The target was a DUF2922 domain-containing protein from Chloroflexota, or possibly one domain of it.

Target sequence: MLMHDTKLLHVRFNGYSEELALDTLALRPNASDAELRVALAKHYDCAVEALDDYVVVREPQAIIIRPVAFYG

The binding site spanned strands, loops and neighbouring helical residues, and the binder was an antibody Fv.

Starting design: VH: EVQLVESGGGLVQPGRSLRLSCTTSGFKFSKTIISWFRQAPGKGLEWVGFIRSKFRGYTAEYAAFVKGRFTISRDDSRSIAYLQMTSLKPEDTAVYYCSRIDKEERGFKYWGQGTLVTVSS VL: DILMTQTPLSLSVTPGQPASISCKSSQSLVDEFGFNLLYWYLQKPGQSPQLLIYEASNRASGVPERFSGSGSGTDFTLKIRRVEAEDVGVYYCMQIFEMPPTFGQGTKVEIK

Predicted structure:
């Protein structure tokens, strides 16, 4: 039996992309955008304000966190 | 209400310098990217450059035609962005716009009214 | 740089009739997440650009439902289901997929 987290974070940060499980970041499935940003800032060891120009896009199968433009 | 107002345009001779201002209100200026665009009379839109926030190191990017002649800066305490133009050429004649990125609609939604720069002898 | 090509460059429309504008990019605008970083703007006479459509198909806030965007990859379309007099102006597509952001040449829409 294979159990897969049905919702992953797909993150592009500083030119690198990765997929993270919510439970890896100690987040519940209903985590707010603010909670996601705080957890990711901790994960990447940056100020939460460094994610100010990032967007959170929620889709049925994924949560996507990326720069608003120009993937840099 | 979100507002951006460009100023500092005018008539200037080739080879001279001019500083444009983008005065803003109604949003957290320090948290956003500010971009400059231009439009020559009767022509289409063209990107000039942008400047990132303090937490992205105030880094800036420029269009190739700038070739080191323009510098974008910002004063977060006053909520003003600047476009310093030097070595101006007649082909720099345009209406200059500033715009901010919007995270809800994930692009450049808010634009100022523009300021006309005319470079002519 | 990504070249953005609009067709037609000019369009004269009877009020109440549909209009369609094409934008083609020299390379794909779809990102690794499936978003097409393609935008449509309207510049009415004497005004600043107004965002109509973001990410190929999403209407910006306050934009009438008669505007719709579609397409993916390199081929994009803006449609106006029933053109009104207030829709006169120049329409631009723009990409923000990679630096530098670039615009199409513009499509002038007039009422005949």
């Amino acid at each position: 039996m294979l159990m897969h987290d049905t919702k992953l974070l797909h993150v592009r940060f500083n030119g690198y992309s990765e997929e993270l499980a919510l439970d890896t970041l100690a987040l519940r499935p209903n985590a707010s955008d603010a909670e996601l940003r705080v957890a990711l800032a901790k994960h990447y060891d940056c100020a939460v304000e460094a994610l100010d120009d990032y967007v959170v896009v929620r889709e049925p199968q994924a949560i996507i966190i990326r720069p608003v433009a120009f993937y840099g | 209400e979100v507002q951006l107002v460009e100023s500092g345009g005018g008539l200037v001779q080739p080879g001279r310098s001019l500083r444009l201002s983008c005065t803003t209100s109604g949003f957290k200026f320090s948290k956003t990217i500010i971009s400059w665009f231009r439009q020559a009379p009767g022509k289409g839109l063209e990107w000039v450059g942008f400047i990132r926030s303090k937490f992205r190191g105030y880094t800036a990017e420029y269009a190739a035609f700038v070739k080191g002649r323009f510098t974008i800066s910002r004063d977060d305490s006053r909520s003003i962005a600047y476009l310093q133009m030097t070595s101006l050429k007649p082909e720099d004649t345009a209406v200059y716009y500033c715009s901010r990125i919007d995270k809800e609609e994930r692009g450049f939604k808010y634009w100022g009214q523009g300021t006309l720069v005319t470079v002519s002898s | 740089d990504i070249l953005m090509t609009q067709t037609p460059l000019s369009l004269s429309v009877t009020p109440g009739q549909p209009a369609s504008i094409s934008c083609k990019s020299s390379q794909s605008l779809v990102d690794e997440f499936g978003f097409n970083l393609l935008y449509w703007y309207l510049q009415k006479p004497g005004q600043s650009p107004q965002l109509l459509i973001y990410e190929a198909s999403n209407r910006a806030s306050g934009v009438p439902e008669r505007f719709s965007g579609s397409g993916s990859g390199t081929d994009f379309t803006l449609k106006i289901r029933r053109v009104e007099a207030e829709d006169v102006g120049v329409y631009y597509c723009m990409q923000i997929f990679e630096m530098p952001p670039t615009f199409g040449q513009g499509t002038k829409v007039e009422i005949k």

The site included an acidic patch (E49, D52, D53), a strand surface where V55, V57 and I64 lay near R66, and the C-terminal tail from V68 to G72. Binder residues are marked HC (heavy chain) or LC (light chain) and numbered sequentially along each chain; unmarked residues are the target's. All structures and binding effects described here were computed, and none was measured.

Step 1 made LC E55K in the starting design, at a CDR-L2 glutamate that formed a salt bridge with R66. The variant was predicted to bind far more weakly and was dropped. It could not be placed reliably on the target, plausibly because lysine turned attraction to R66 into repulsion.

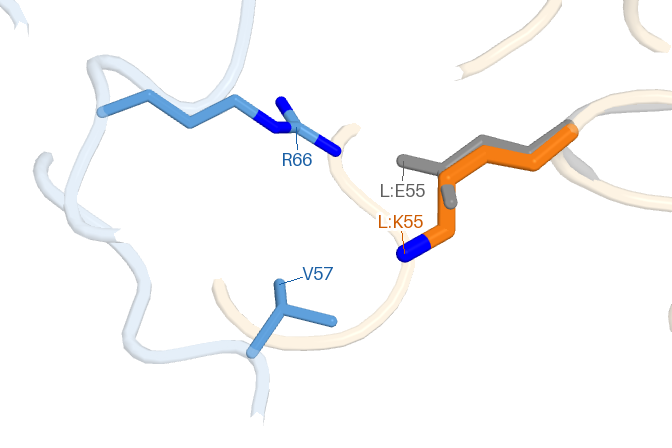
LC E55K near V57 and R66, with the variant overlaid on the earlier pose (old side chain gray, new orange, target residues blue). The close-ups each come from a single predicted structure, whose polar contacts are dashed; only those that persist from model to model count as bonds in the text.

Step 2 tried LC I96T in CDR-L3, where isoleucine lay against A69 and F70 and shared a backbone hydrogen bond with F70. Predicted binding was essentially unchanged, and the starting design remained the running best. Threonine retained only the packing against F70, suggesting that the other contacts contributed little in this setting.

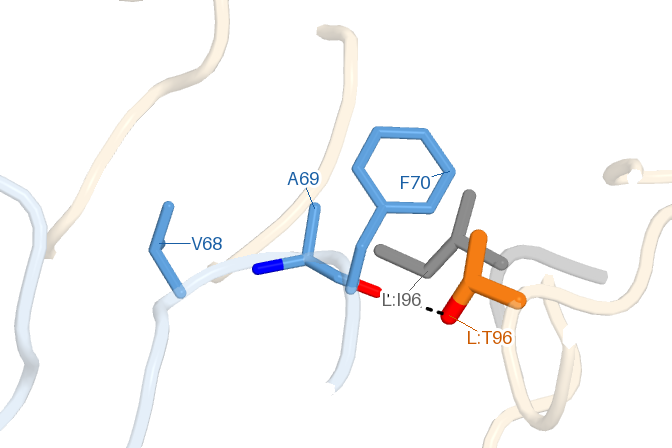
LC I96T beside V68, A69 and F70.

Step 3 combined HC F55L + LC F33V. The first phenylalanine, in CDR-H2, touched E49; the second, in CDR-L1, contacted H10, R12, I64 and R66. The pair was predicted to diminish binding and was discarded. Its binding mode was uncertain, and losing either aromatic ring could have been responsible.

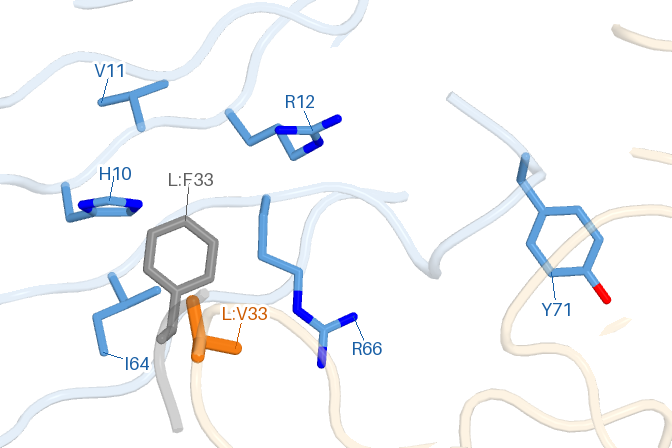
LC F33V with H10, V11, R12, I64, R66 and Y71.

In step 4, HC R56Y replaced a CDR-H2 arginine that paired with D53. This was predicted to destabilize the complex and was not kept. No dependable pose emerged, but a neutral tyrosine could not have supplied the salt bridge.

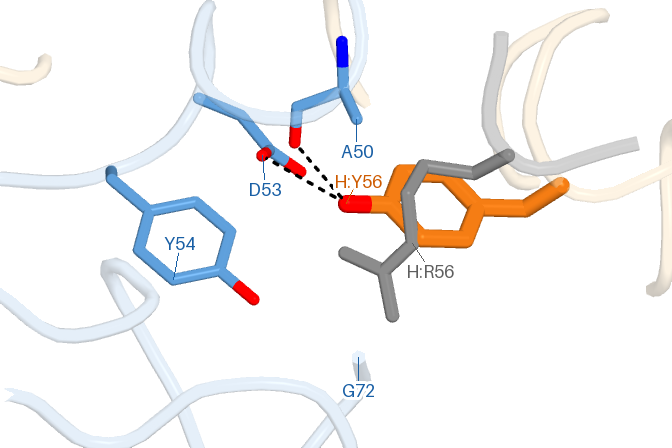
HC R56Y near A50, D53, Y54 and G72.

Step 5 introduced HC K103L + LC D31E. The CDR-H3 lysine contacted D52, D53 and V55 and hydrogen-bonded to the D52 backbone, with the like-charged R37 nearby. The CDR-L1 aspartate touched and hydrogen-bonded to Y71. The modelled interface improved, and this became the running best. Leucine nestled against D53, Y54, V55 and V68, while glutamate touched Y71 without the hydrogen bond. Relieved repulsion and added nonpolar contact may have helped, although neither change was tested alone.

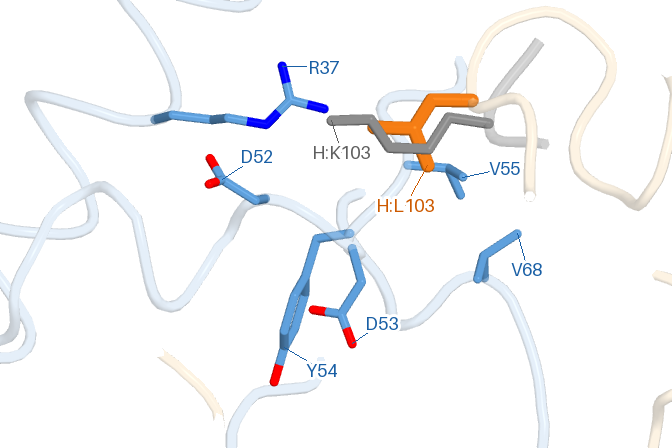
HC K103L among R37, D52, D53, Y54, V55 and V68.

Step 6 tested HC R106F + LC F97L. The CDR-H3 arginine rested on V55 and V57, close to the positive R66; the CDR-L3 phenylalanine touched Y71 and made backbone hydrogen bonds with F70, Y71 and G72. Predicted to bind far worse, the variant was set aside. Without a trustworthy pose the cause stayed unclear, but removing a like charge evidently did not guarantee a gain.

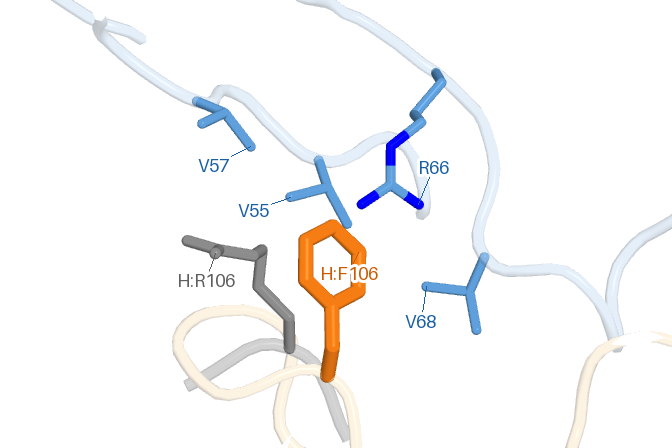
HC R106F near V55, V57, R66 and V68.

Step 7, LC F33G, removed the side chain that contacted H10, R12, I64 and R66. The change was predicted to diminish binding greatly and was rejected. The model settled on no reliable arrangement. Together with the valine variant in step 3, this suggested a need for a large side chain here, though glycine may also have loosened the loop.

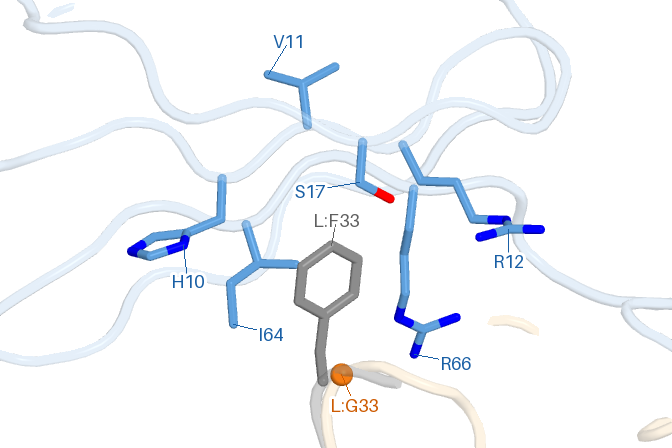
LC F33G overlaid on the earlier pose, with H10, V11, R12, S17, I64 and R66.

Step 8 paired LC L37Y + LC I96L. The CDR-L1 leucine touched Y71, and the isoleucine touched A69 and shared a backbone hydrogen bond with F70. The design was predicted to bind more tightly and became the running best. Tyrosine reached R66, A69 and F70, while the new leucine kept its predecessor's contacts and added Y71. HC F50 switched from F70 to Y71, and HC R52 gained a hydrogen bond to the G72 backbone. The two changes together may have seated the tail better.

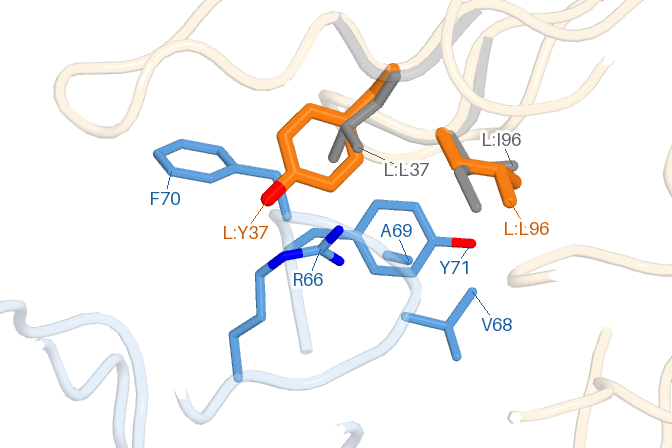
LC L37Y + LC I96L with R66, V68, A69, F70 and Y71, the old binder overlaid on the new pose.

Step 9 made LC F35E + LC M99L, altering a CDR-L1 ring that covered V57, I64 and R66 and a CDR-L3 methionine that touched Y71. The modelled interface deteriorated, so neither change was kept. Leucine still met Y71, and glutamate formed a salt bridge with R66 but sat near the negative E59. The new ion pair probably could not offset that repulsion and the lost packing.

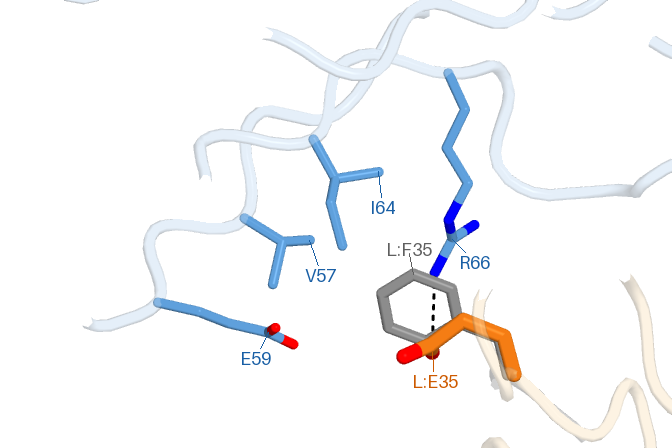
LC F35E near V57, E59, I64 and R66.

In step 10, HC R52N shortened the CDR-H2 side chain that hydrogen-bonded to the G72 backbone. The variant was predicted to bind more weakly and was dropped. Asparagine made no lasting target contact, presumably lacking the reach, and HC R56 lost its contact with A50.

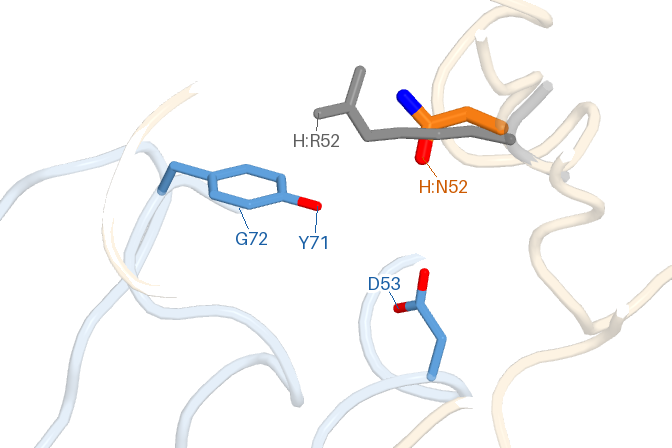
HC R52N with D53, Y71 and G72.

Step 11 tried LC F35W + LC F97I. The first phenylalanine covered V57, I64 and R66; the second touched F70 and shared a backbone hydrogen bond with Y71. The pair was predicted to destabilize the complex strongly and was discarded. Tryptophan kept the same partners and isoleucine still touched F70, but the hydrogen bonds to Y71 and, from HC R52, to G72 disappeared. A poorer hold on the tail was one possible cause.

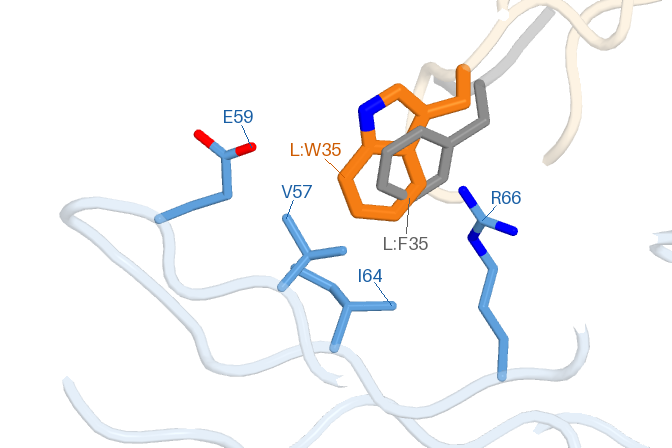
LC F35W against V57, E59, I64 and R66.

Step 12 made HC F50M, at a CDR-H2 ring that lay against Y71. This was predicted to boost binding and gave a new running best. Methionine merely grazed G72, while LC Y37 gained a hydrogen bond to R66. The methionine's own contacts did not explain the gain; a flexible side chain may have let the tail settle more comfortably.

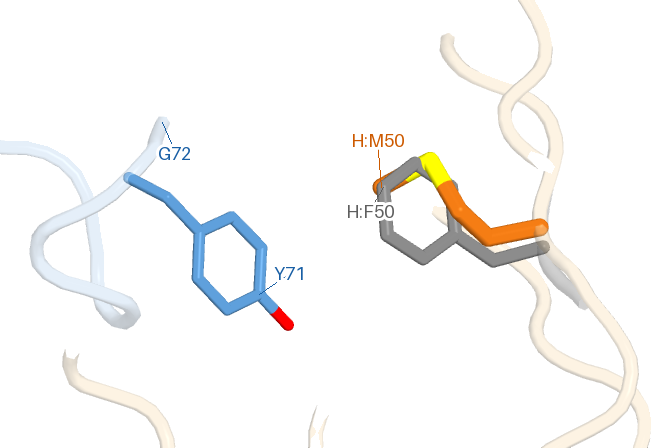
HC F50M beside Y71 and G72.

Step 13 returned to HC R56Y, with the arginine now touching A50 as well as pairing with D53. The variant was predicted to bind far worse and was rejected. Tyrosine hydrogen-bonded to the A50 backbone, but the salt bridge and the bond from HC R52 to G72 were lost. As in step 4, the charge pair appeared to matter.

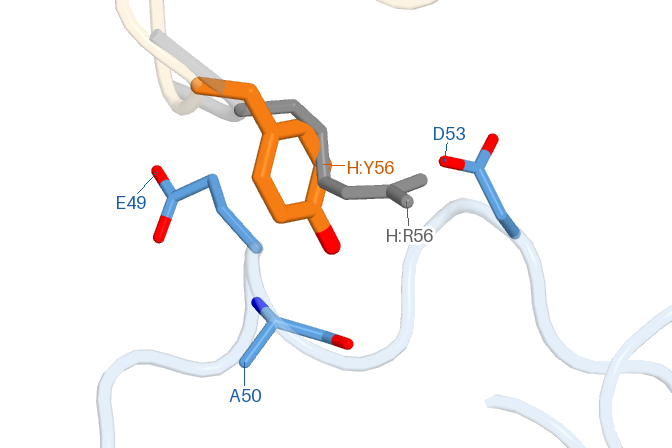
HC R56Y near E49, A50 and D53, the old binder overlaid on the new pose.

Step 14 combined HC L103P + LC Y37L. The leucine touched D53 and Y54; the tyrosine contacted R66, A69 and F70 and hydrogen-bonded to R66. Predicted to diminish binding, the pair was not retained. Proline kept both contacts, whereas the restored light-chain leucine only brushed R66 and V68. Losing the tyrosine's interactions was a likely cause, although proline may also have strained CDR-H3.

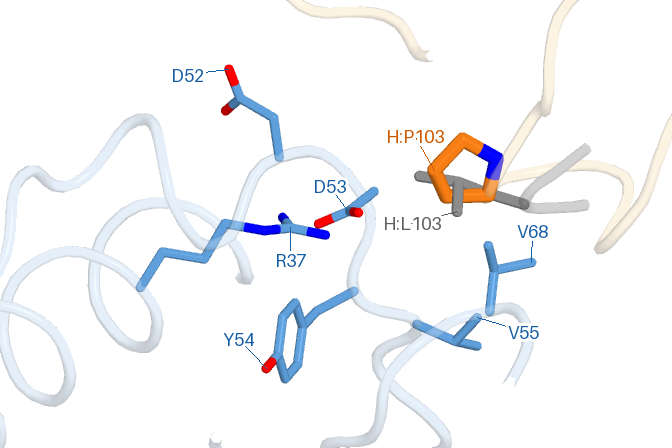
HC L103P among R37, D52, D53, Y54, V55 and V68.

Step 15 tested LC E31Y, at a glutamate that by then rested against F70. The modelled interface deteriorated sharply, and the change was dropped. Tyrosine hydrogen-bonded to H10 and touched R66 and Y71, but HC R52 lost G72 and HC F55 lost A47 and A50. The bulky ring may have shifted the target away from CDR-H2.

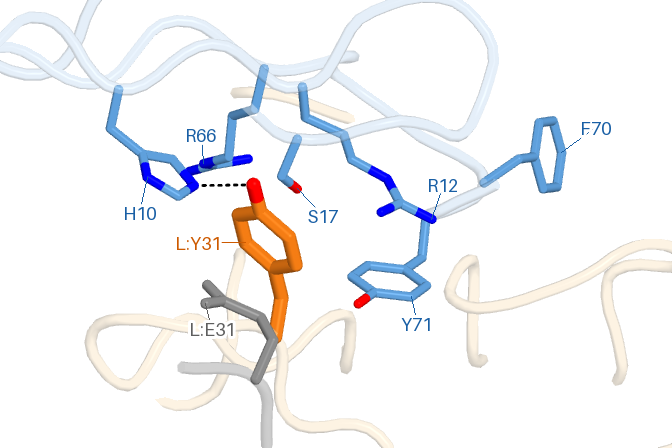
LC E31Y with H10, R12, S17, R66, F70 and Y71.

Step 16 introduced HC L103P + HC R106L, replacing the leucine on D53 and Y54 and the arginine that touched V55 near R66. This design was predicted to bind much more weakly and was discarded. Proline contacted D53 and V55, the new leucine found no persistent partner, and the same CDR-H2 contacts vanished as in step 15. The two changes may have reshaped CDR-H3 unfavorably.

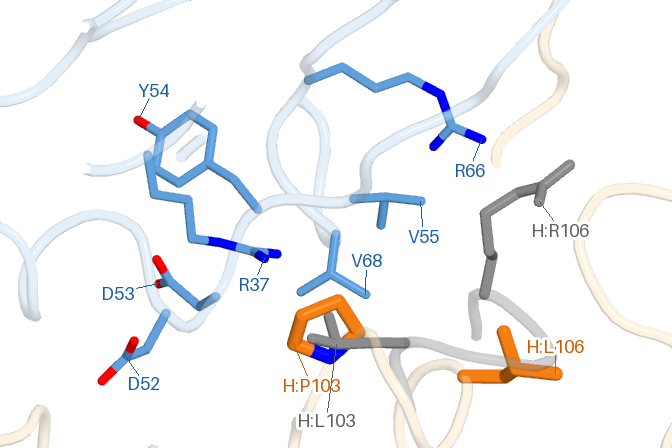
HC L103P + HC R106L with R37, D52, D53, Y54, V55, R66 and V68.

Step 17 made HC M50L + HC R106L, where methionine grazed G72 and arginine touched V55 near R66. The pair was predicted to destabilize the complex and was not kept. HC L50 met F70 and HC L106 met V55 and V68, yet the CDR-H2 contacts with G72, A47 and A50 were again lost. Those losses may have outweighed the new nonpolar packing.

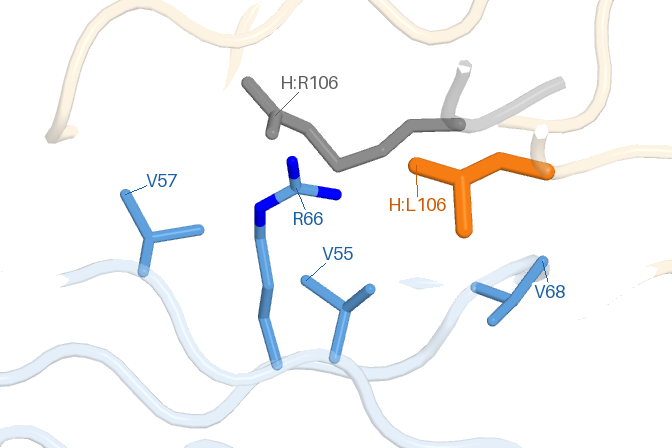
HC R106L near V55, V57, R66 and V68.

Step 18 tried LC Y37T + LC Y39R in CDR-L1. The first tyrosine contacted R66, A69 and F70 and hydrogen-bonded to R66; the second only skimmed V68. The variant was predicted to bind far worse and was rejected. Neither replacement held a target contact, and HC R52 again lost G72. Threonine was probably too short, and the arginine may have been unwelcome near R66.

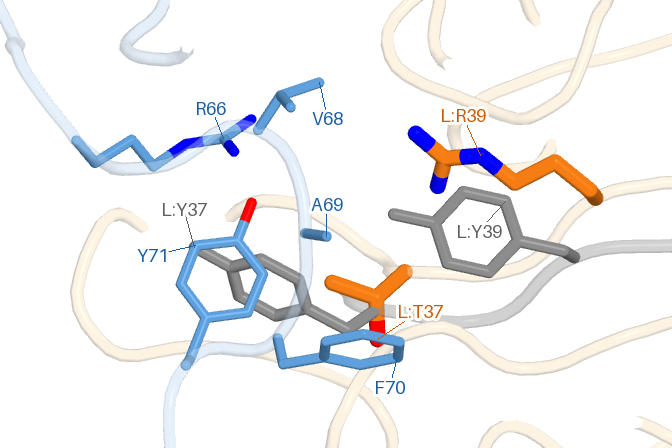
LC Y37T + LC Y39R with R66, V68, A69, F70 and Y71.

The best design overall came from step 12 and carried HC F50M + HC K103L + LC D31E + LC L37Y + LC I96L. It had a confidently modelled interface and was predicted to bind far more tightly than the starting design.

Final design: VH: EVQLVESGGGLVQPGRSLRLSCTTSGFKFSKTIISWFRQAPGKGLEWVGMIRSKFRGYTAEYAAFVKGRFTISRDDSRSIAYLQMTSLKPEDTAVYYCSRIDLEERGFKYWGQGTLVTVSS VL: DILMTQTPLSLSVTPGQPASISCKSSQSLVEEFGFNYLYWYLQKPGQSPQLLIYEASNRASGVPERFSGSGSGTDFTLKIRRVEAEDVGVYYCMQLFEMPPTFGQGTKVEIK

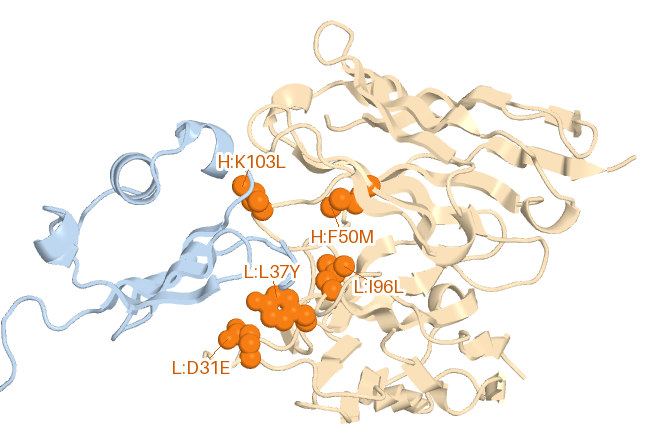
The final complex, with the target pale blue, the binder pale orange and side chains differing from the start as orange spheres.

The predictions favored surrounding R66 with an acid at LC 55, phenylalanines at LC 33 and LC 35 that also covered I64, and a tyrosine at LC 37 that reached the tail. They favored arginine at HC 56 for D53 and at HC 52 for the G72 backbone. Along the tail, the preferred design offered nonpolar CDR-L3 side chains, including LC L96 and LC F97, with methionine rather than phenylalanine at HC 50. Leucine at HC 103 suited the surface near R37, although it, LC E31, LC Y37 and LC L96 were all gained in pairs.

The predictions disfavored a positive charge at LC 55, small residues at LC 33 and tyrosine at LC 31 or HC 56. In paired changes, they also disfavored an acid at LC 35, shorter side chains at LC 37, proline at HC 103 and replacement of LC F97 or HC R106, despite the latter's nearness to R66. New local contacts repeatedly failed to improve predicted binding when CDR-H2 lost its hold on the target.